The target was a bacterial DUF3224 domain-containing protein.

Target sequence: MLGDKAGSMTVQETSKPIESGQYGLPAMETSTVGSGTLLGHDVQTQGSFTAHMRPDGSWLGHAHAGVIFCNEGIATFKCDGVGNMTEAGGVSFRGGAIFETTSEKLSELNGKYYMFTYEADPEGKAEWNLYPCK

Starting minibinder sequence: NDDDLRGFVRFIRELFALLGVDDEDNVDEFIRLIRNDEDGEDVFDFVGEKVNRRIRNGGDERLFRSLYLFFRFMWRLFRRRFSADEIADEIEQ

The predicted pose of the binder on its target:
Amino acid sequence: MLGDKAGSMTVQETSKPIESGQYGLPAMETSTVGSGTLLGHDVQTQGSFTAHMRPDGSWLGHAHAGVIFCNEGIATFKCDGVGNMTEAGGVSFRGGAIFETTSEKLSELNGKYYMFTYEADPEGKAEWNLYPCK
Amino acid sequence: NDDDLRGFVRFIRELFALLGVDDEDNVDEFIRLIRNDEDGEDVFDFVGEKVNRRIRNGGDERLFRSLYLFFRFMWRLFRRRFSADEIADEIEQ
């Protein structure tokens, strides 16, 4: 069961192809830079994820290290997700995120699992939304 | 940068192998289309037709449609950074 939206960020992607893995199917690395709100606070975010196309044409993605900056501190995050190309020419991912922080304002993130939706348009502008699992 | 362009061309070559069109004649025709295509429509039509043929010949529709959509995504991304001639030149190498 998901709670109310806890975060909403807009990011700009910079993507490059990386060496394909098993089966000769595409892989990519994407860096993100953006901003938005998290737990009602203004934040900036930077991150990097890799994605590999699976034999059914879907993507399996992993964010190795991500960072949320707020006025008084930092949170880190890791993500895993499954995605698909959209008919509009972008990418749609669904997955989970785990955060870690020593920030008092963001401390509610600790010890919780978040679901995210991530929708990138063909130009690499993406909306990243976070929902706590209850 | 040049590593990114080489990676994109490697993807194109792998895609052509999956489509069964990595022979010199098909690659040469693709290069010609790239150099003569102002808005990418002929390039998309070429790859789209090969994808559709591969699906008709028993290829997995979901996979090959995803490959086509990814090709269109990557093509648009790289054409914002590199000219048609730059991409064609790299494929010729």

All structures and effects on binding described here were computational predictions rather than measurements.

## Candidate 1: E14N and S66K

The binder changes E14N and S66K were predicted to destabilize the complex greatly. In the starting design, E14 on helix 1 hydrogen-bonded to target S20, while S66 on helix 4 lay against target M53 and G57 and hydrogen-bonded to the G57 backbone. The altered binder could not be placed reliably, so its contacts were unknown. Lysine may have been too long for the serine's site, although E14N could also have contributed. The starting design remained the template, the best design so far and the basis for the next changes.

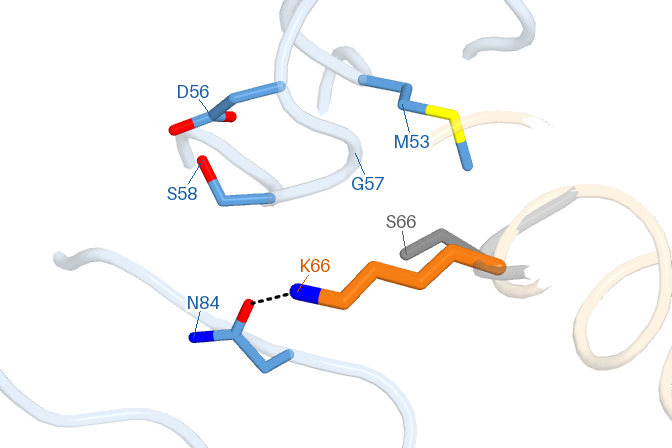
Binder change S66K, with the old side chain in gray, the new one in orange and target M53, D56, G57, S58 and N84 in blue. Here and below, any dashes link polar atoms that lie close in one sampled model; a bond that most other predictions lack is treated as absent in the text.

## Candidate 2: R6E and L77Q

With R6E and L77Q, predicted affinity increased greatly. On helix 4, L77 had rested against target S15, whereas Q77 hydrogen-bonded to the backbone of target P122, a bond that a leucine side chain cannot form. Binder position 6 had no stable contact in either form. Elsewhere on helix 1, D4 gained a salt bridge to target K16, and F8 and F11 settled against target P17. The glutamine offered the more direct explanation, but the changes were not tested separately. Both entered the template.

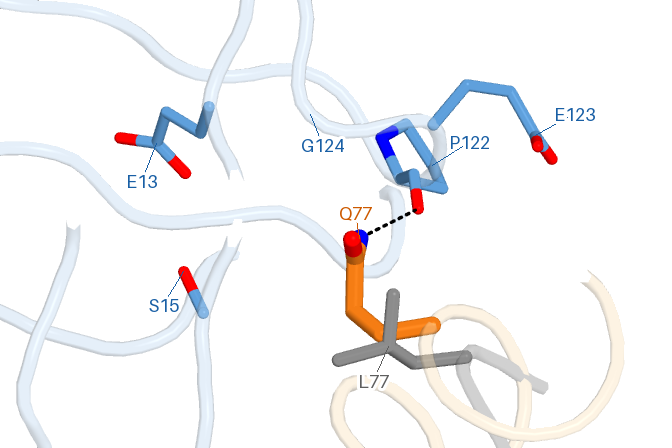
Binder change L77Q with target E13, S15, P122, E123 and G124.

## Candidate 3: S66M and M74L

Combining S66M with M74L sharply decreased predicted affinity. Binder M66 touched target G57 and M85 but lacked the serine's backbone hydrogen bond and its contact with target M53. Further along helix 4, M74 had stretched across target S15, K16 and P17, of which the shorter, branched leucine reached only P17. Either loss could have mattered, and the result was consistent with a need for a small polar residue at position 66. Neither change was kept.

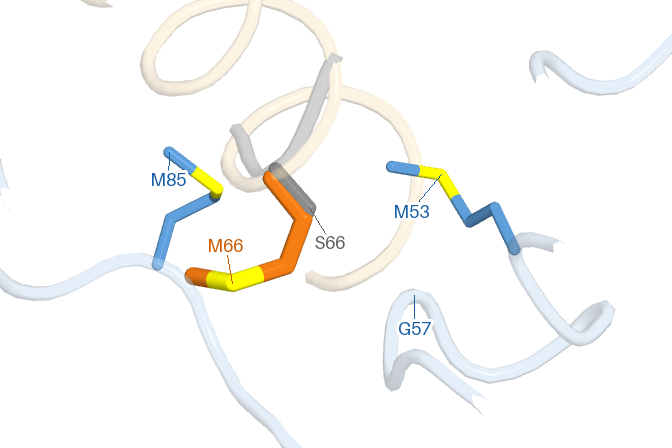
Binder change S66M with target M53, G57 and M85.

## Candidate 4: G40N and M74Q

G40N and M74Q left predicted affinity essentially unchanged. Binder position 40, in a loop, did not engage the target before or after. Q74 preserved the methionine's packing against target K16 and P17 and hydrogen-bonded to target S15, while binder R62 gained contact with target D56. An unbranched, neutral side chain of similar length thus appeared able to stand in for methionine. The template was retained.

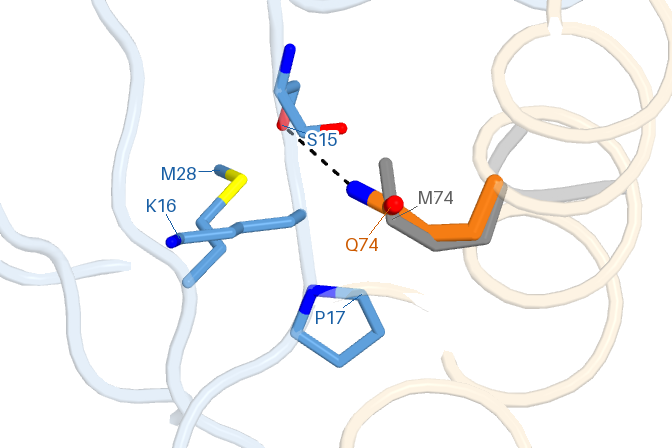
Binder change M74Q with target S15, K16, P17 and M28.

## Candidate 5: L63S and M74E

The pair L63S and M74E was predicted to destabilize the complex. On helix 4, L63 had packed against target L25 and M53, whereas serine only grazed target M53, P55 and G57. Binder E74 still spanned target S15, K16 and P17 and added a hydrogen bond to S15. New hydrogen bonds also linked binder E14 to target S20 and binder S66 to target W59. Lost hydrophobic packing at 63, or the cost of partly burying a charge at 74, may have outweighed these gains. The candidate was discarded.

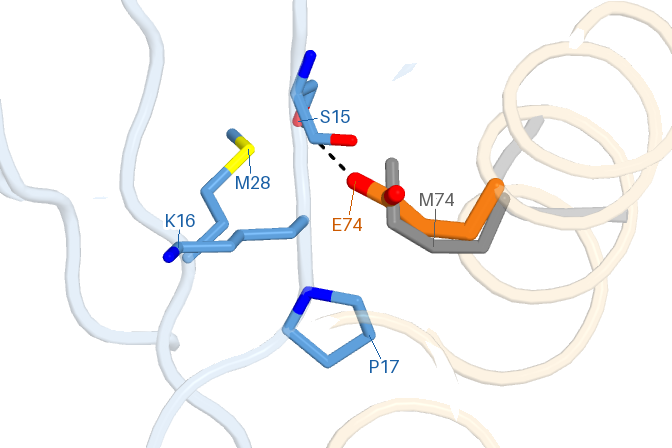
Binder change M74E with target S15, K16, P17 and M28.

## Candidate 6: L63F and R81L

Predicted affinity fell steeply with L63F and R81L. Binder F63 met target L25 and M53 as leucine had, and position 81, also on helix 4, formed no lasting contact with either side chain. However, binder F11 and L67 both lost contact with target P26, and L67 also left target M53. The larger ring may have disturbed the neighboring hydrophobic packing, though an indirect effect of R81L could not be excluded. The template stayed as it was.

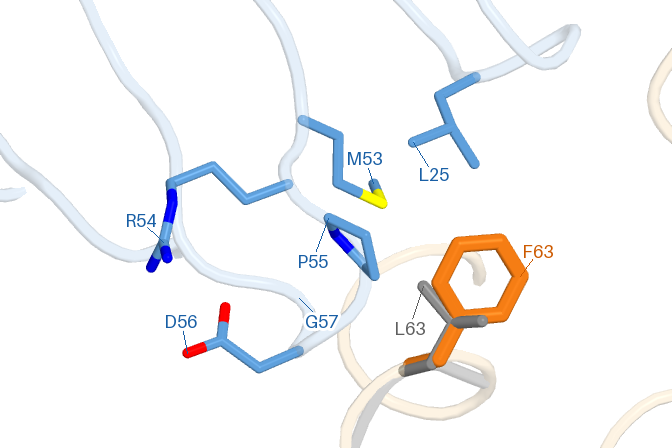
Binder change L63F with target L25 and the stretch from M53 to G57.

## Candidate 7: L69F and M74D

L69F together with M74D was predicted to destabilize the complex severely. In the template, L69 lay against target M85, and M74 covered target S15, K16 and P17. No dependable arrangement was obtained for the candidate, so new contacts could not explain the result. A short, charged aspartate was plausibly a poor substitute for methionine, and phenylalanine may have crowded target M85. Both changes were dropped.

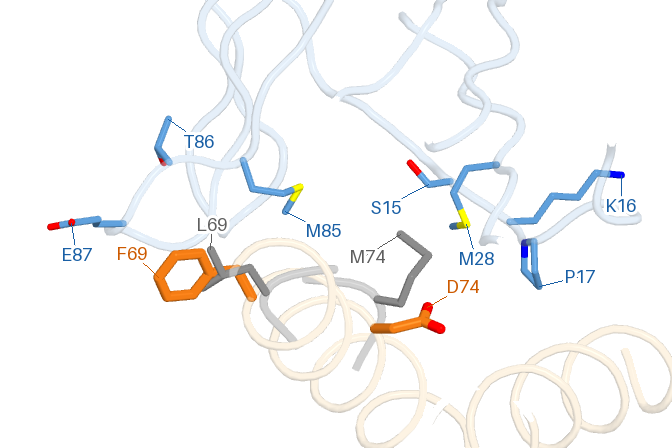
Binder changes L69F and M74D with target S15, K16, P17, M28, M85, T86 and E87.

## Candidate 8: F73L and R76E

F73L and R76E, both on helix 4, had little net effect on predicted stability. F73 had contacted target M85, G90 and P122, of which leucine kept only P122. R76 had brushed target P122 and E123, and glutamate made no persistent contact. Binder E14 regained its hydrogen bond to target S20, while binder R80 lost its bond to the target E123 backbone. The tolerance suggested that the ring at 73 had contributed little, unless other shifts compensated. The template was kept.

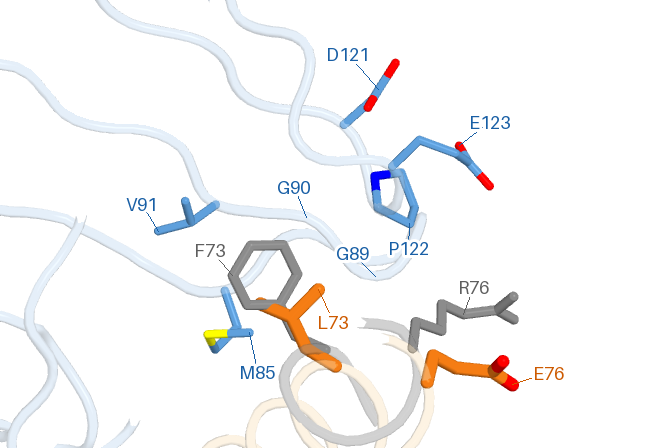
Binder changes F73L and R76E with target residues including M85, G90, P122 and E123.

## Candidate 9: F8L and F73R

F8L and F73R were predicted to stabilize the complex. Binder R73 kept the ring's contacts with target M85 and G90 and exchanged P122 for V91. It also formed a salt bridge with target E13 and hydrogen bonds to the backbones of target G89 and D121. Arginine probably suited the site because its aliphatic stem could pack while its charged tip reached a carboxylate and backbone carbonyls.

On helix 1, L8 retained only marginal contact with target P17, and E14 again hydrogen-bonded to target S20. The contacts pointed to arginine as the source of the gain, although F8L was never tested alone. This candidate became the template.

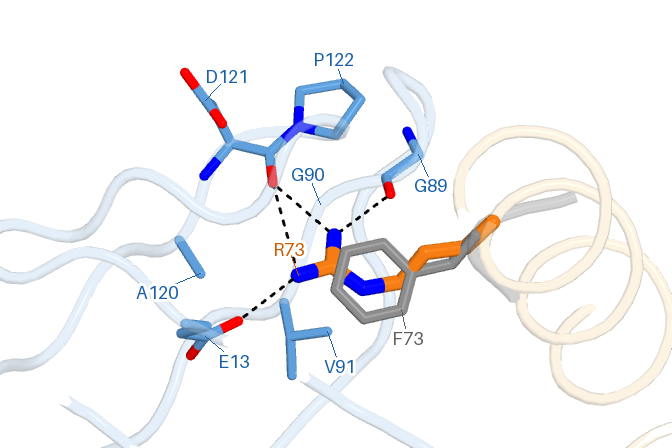
Binder change F73R with target E13, G89, G90, V91, A120, D121 and P122.

## Candidate 10: D60N and R62K

Predicted affinity was about the same after D60N and R62K. In the binder loop before helix 4, D60 had made no stable contact, and asparagine only just reached target D56. R62 had leaned on that same aspartate, whereas K62 hydrogen-bonded to target N84. Trading one peripheral interaction for another appeared to bring no net benefit, and neither change was adopted.

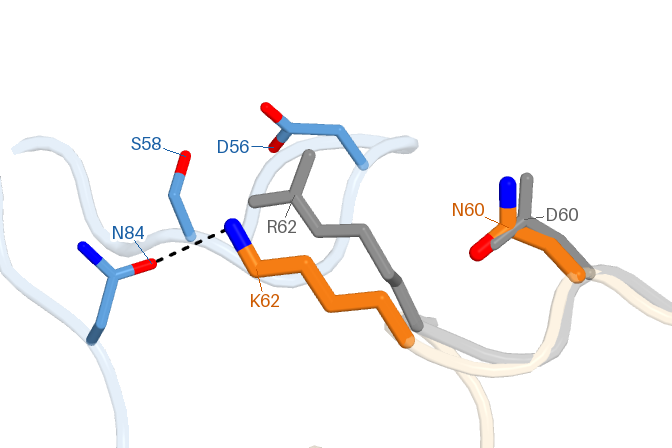
Binder changes R62K and D60N with target D56, S58 and N84.

## Candidate 11: L67F and R73L

L67F with R73L produced a large decrease in predicted affinity. Binder L73 touched only target M85, having lost the arginine's salt bridge and backbone hydrogen bonds. On the same helix, F67 added target L25 to the leucine's contacts with P26 and M53, but binder L63 came away from target L25, M53 and P55. Both the missing polar network and displacement of L63 by the ring were plausible causes. The template was unchanged.

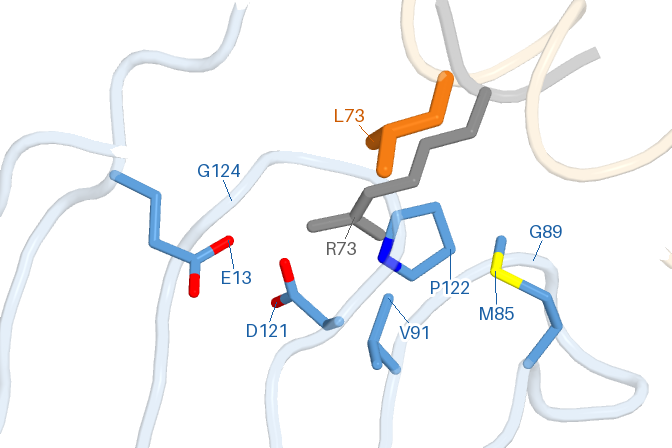
Binder change R73L with target residues including E13, M85, G89, V91 and D121.

## Candidate 12: L69K and F70I

The complex was predicted to be less stable with L69K and F70I. Binder K69 still lay against target M85, as leucine had. F70, in the middle of helix 4, had contacted a hydrophobic patch of target P26, M28, W59 and M85, whereas isoleucine reached only W59 and M85. Binder Q77 also lost its hydrogen bond to target P122. Incomplete coverage of the patch was a likely cause, though the added charge at 69 may have played a part. Neither change was carried forward.

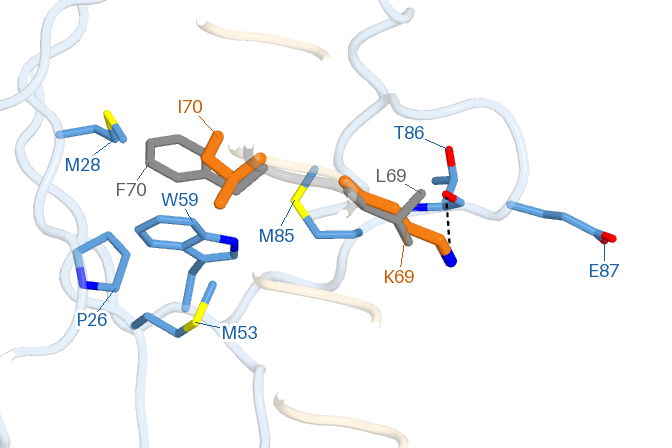
Binder changes F70I and L69K with target residues including P26, M28, M53, W59 and M85.

## Candidate 13: L69I and R73Q

Introducing L69I and R73Q greatly decreased predicted affinity. Binder I69 maintained contact with target M85. Q73 lay against target G89 and P122 and hydrogen-bonded to the P122 backbone, but did not reproduce the arginine's polar bonds to target E13, G89 and D121. The salt bridge between binder D4 and target K16 also disappeared. Glutamine probably lacked the reach and charge of arginine, although a β-branched residue at 69 could also have strained the helix. The candidate was set aside.

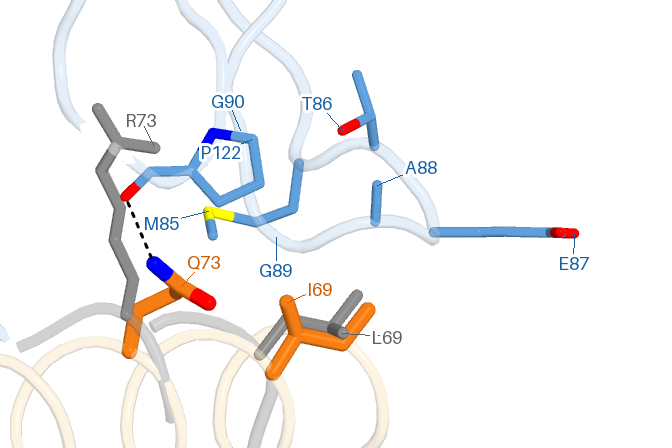
Binder changes R73Q and L69I with target M85 through G90 and P122.

## Candidate 14: R62K and F64Y

R62K and F64Y were predicted neither to stabilize nor to destabilize the complex appreciably. Binder K62 kept the arginine's contact with target D56 and added a hydrogen bond to target N84, while neighboring L63 lost target L25 and P55. These shifts may have offset each other. Position 64 on helix 4 did not engage the target with either ring. The template was not replaced.

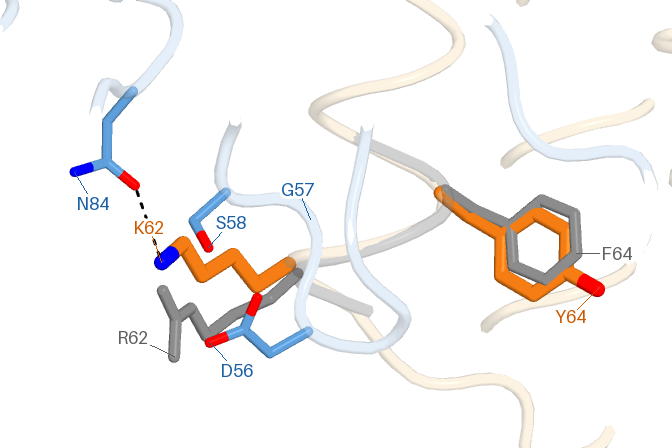
Binder changes R62K and F64Y with target D56, G57, S58 and N84.

## Candidate 15: D3E and R62K

No clear change in predicted affinity followed D3E and R62K. Neither acidic residue at position 3, near the start of helix 1, held a contact with the target. In place of the arginine's packing, binder K62 hydrogen-bonded to target N84 and the backbone of target D56, and binder L63 again withdrew from target L25 and P55. Hydrogen bonds at this edge may have gained little because water could form them equally well. The changes were not retained.

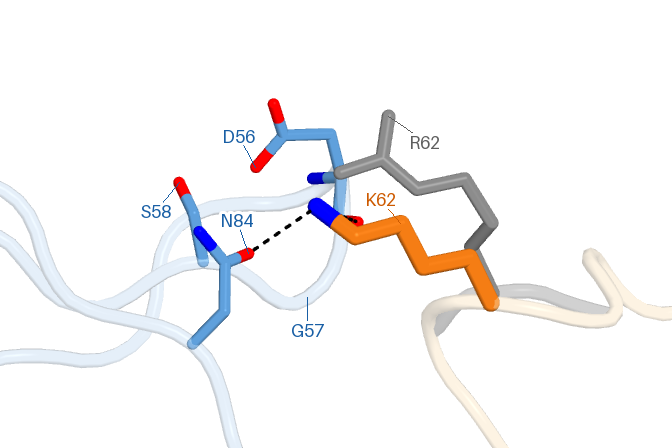
Binder change R62K with target D56, G57, S58 and N84.

## Candidate 16: G40N and R62K

With G40N and R62K, predicted stability stayed close to that of the template. Binder loop position 40 again had no stable partner, and K62 replaced the arginine's packing with hydrogen bonds to target N84 and the D56 backbone. Binder L63 lost target M53 and P55, and Q77 lost its bond to target P122. Across its different pairings, lysine at 62 appeared interchangeable with arginine, and the template stood.

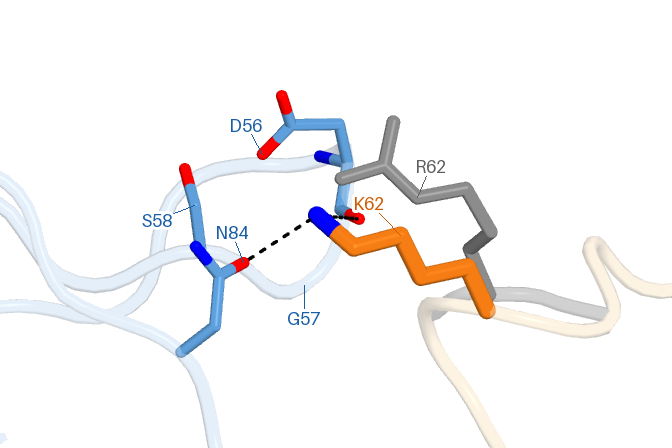
Target D56, G57, S58 and N84 around the binder change R62K.

## Candidate 17: G7A and A17V

The helix 1 changes G7A and A17V made no appreciable difference to predicted affinity. Binder position 7 only skimmed target P17 as either glycine or alanine, and binder position 17 formed no lasting contact. Elsewhere, binder R62 gained a hydrogen bond to target N84, while Q77 lost its bond to target P122. The added carbon atoms apparently covered little new target surface, and neither change was kept.

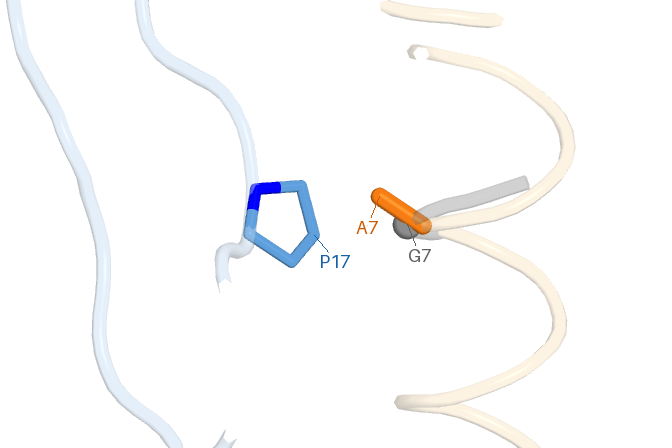
Binder change G7A with target P17.

## The resulting design and the target's preferences

Candidate 9 was the best design overall. It carried R6E, F8L, F73R and L77Q, its interface was modelled with confidence, and its predicted affinity was far higher than that of the starting design.

Final sequence: NDDDLEGLVRFIRELFALLGVDDEDNVDEFIRLIRNDEDGEDVFDFVGEKVNRRIRNGGDERLFRSLYLFFRRMWRQFRRRFSADEIADEIEQ

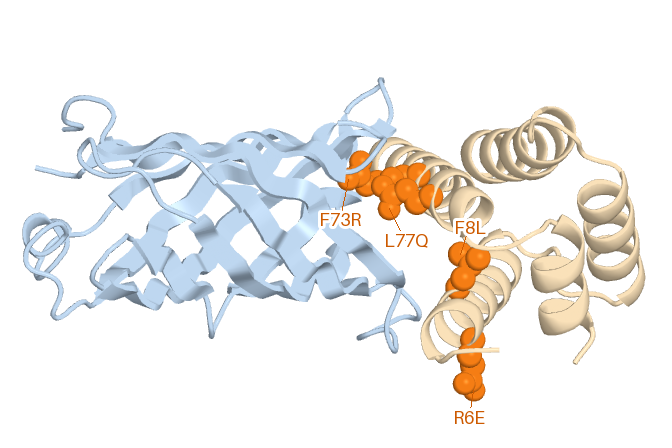
The whole final complex, with the target in pale blue, the binder in pale orange and the side chains that differ from the start as orange spheres.

The predictions favored an interface carried by binder helix 4, with a hydrophobic center. Aromatic F70 covered target P26, M28, W59 and M85, leucines at 63 and 67 fitted around target L25, P26 and M53, and L69 met target M85. Binder M74 and F78 lay against target P17, with glutamine tolerated at 74. Helix 1 added F11 against target P17 and P26, D4 paired with target K16, and E14 bonded to target S20.

Around this center, the predictions favored polar side chains that bonded to the target's backbone: a small serine at 66 for G57, glutamine at 77 for P122, and a long, positive arginine at 73 for G89 and D121, which also paired with target E13. Binder position 62 accepted arginine or lysine.

Because changes were made in pairs, the features to avoid could only be inferred. Predicted affinity decreased in candidates with long side chains at 66, phenylalanine at 63, 67 or 69, smaller residues at 63 or 70, leucine or an acid at 74, or a neutral replacement for R73.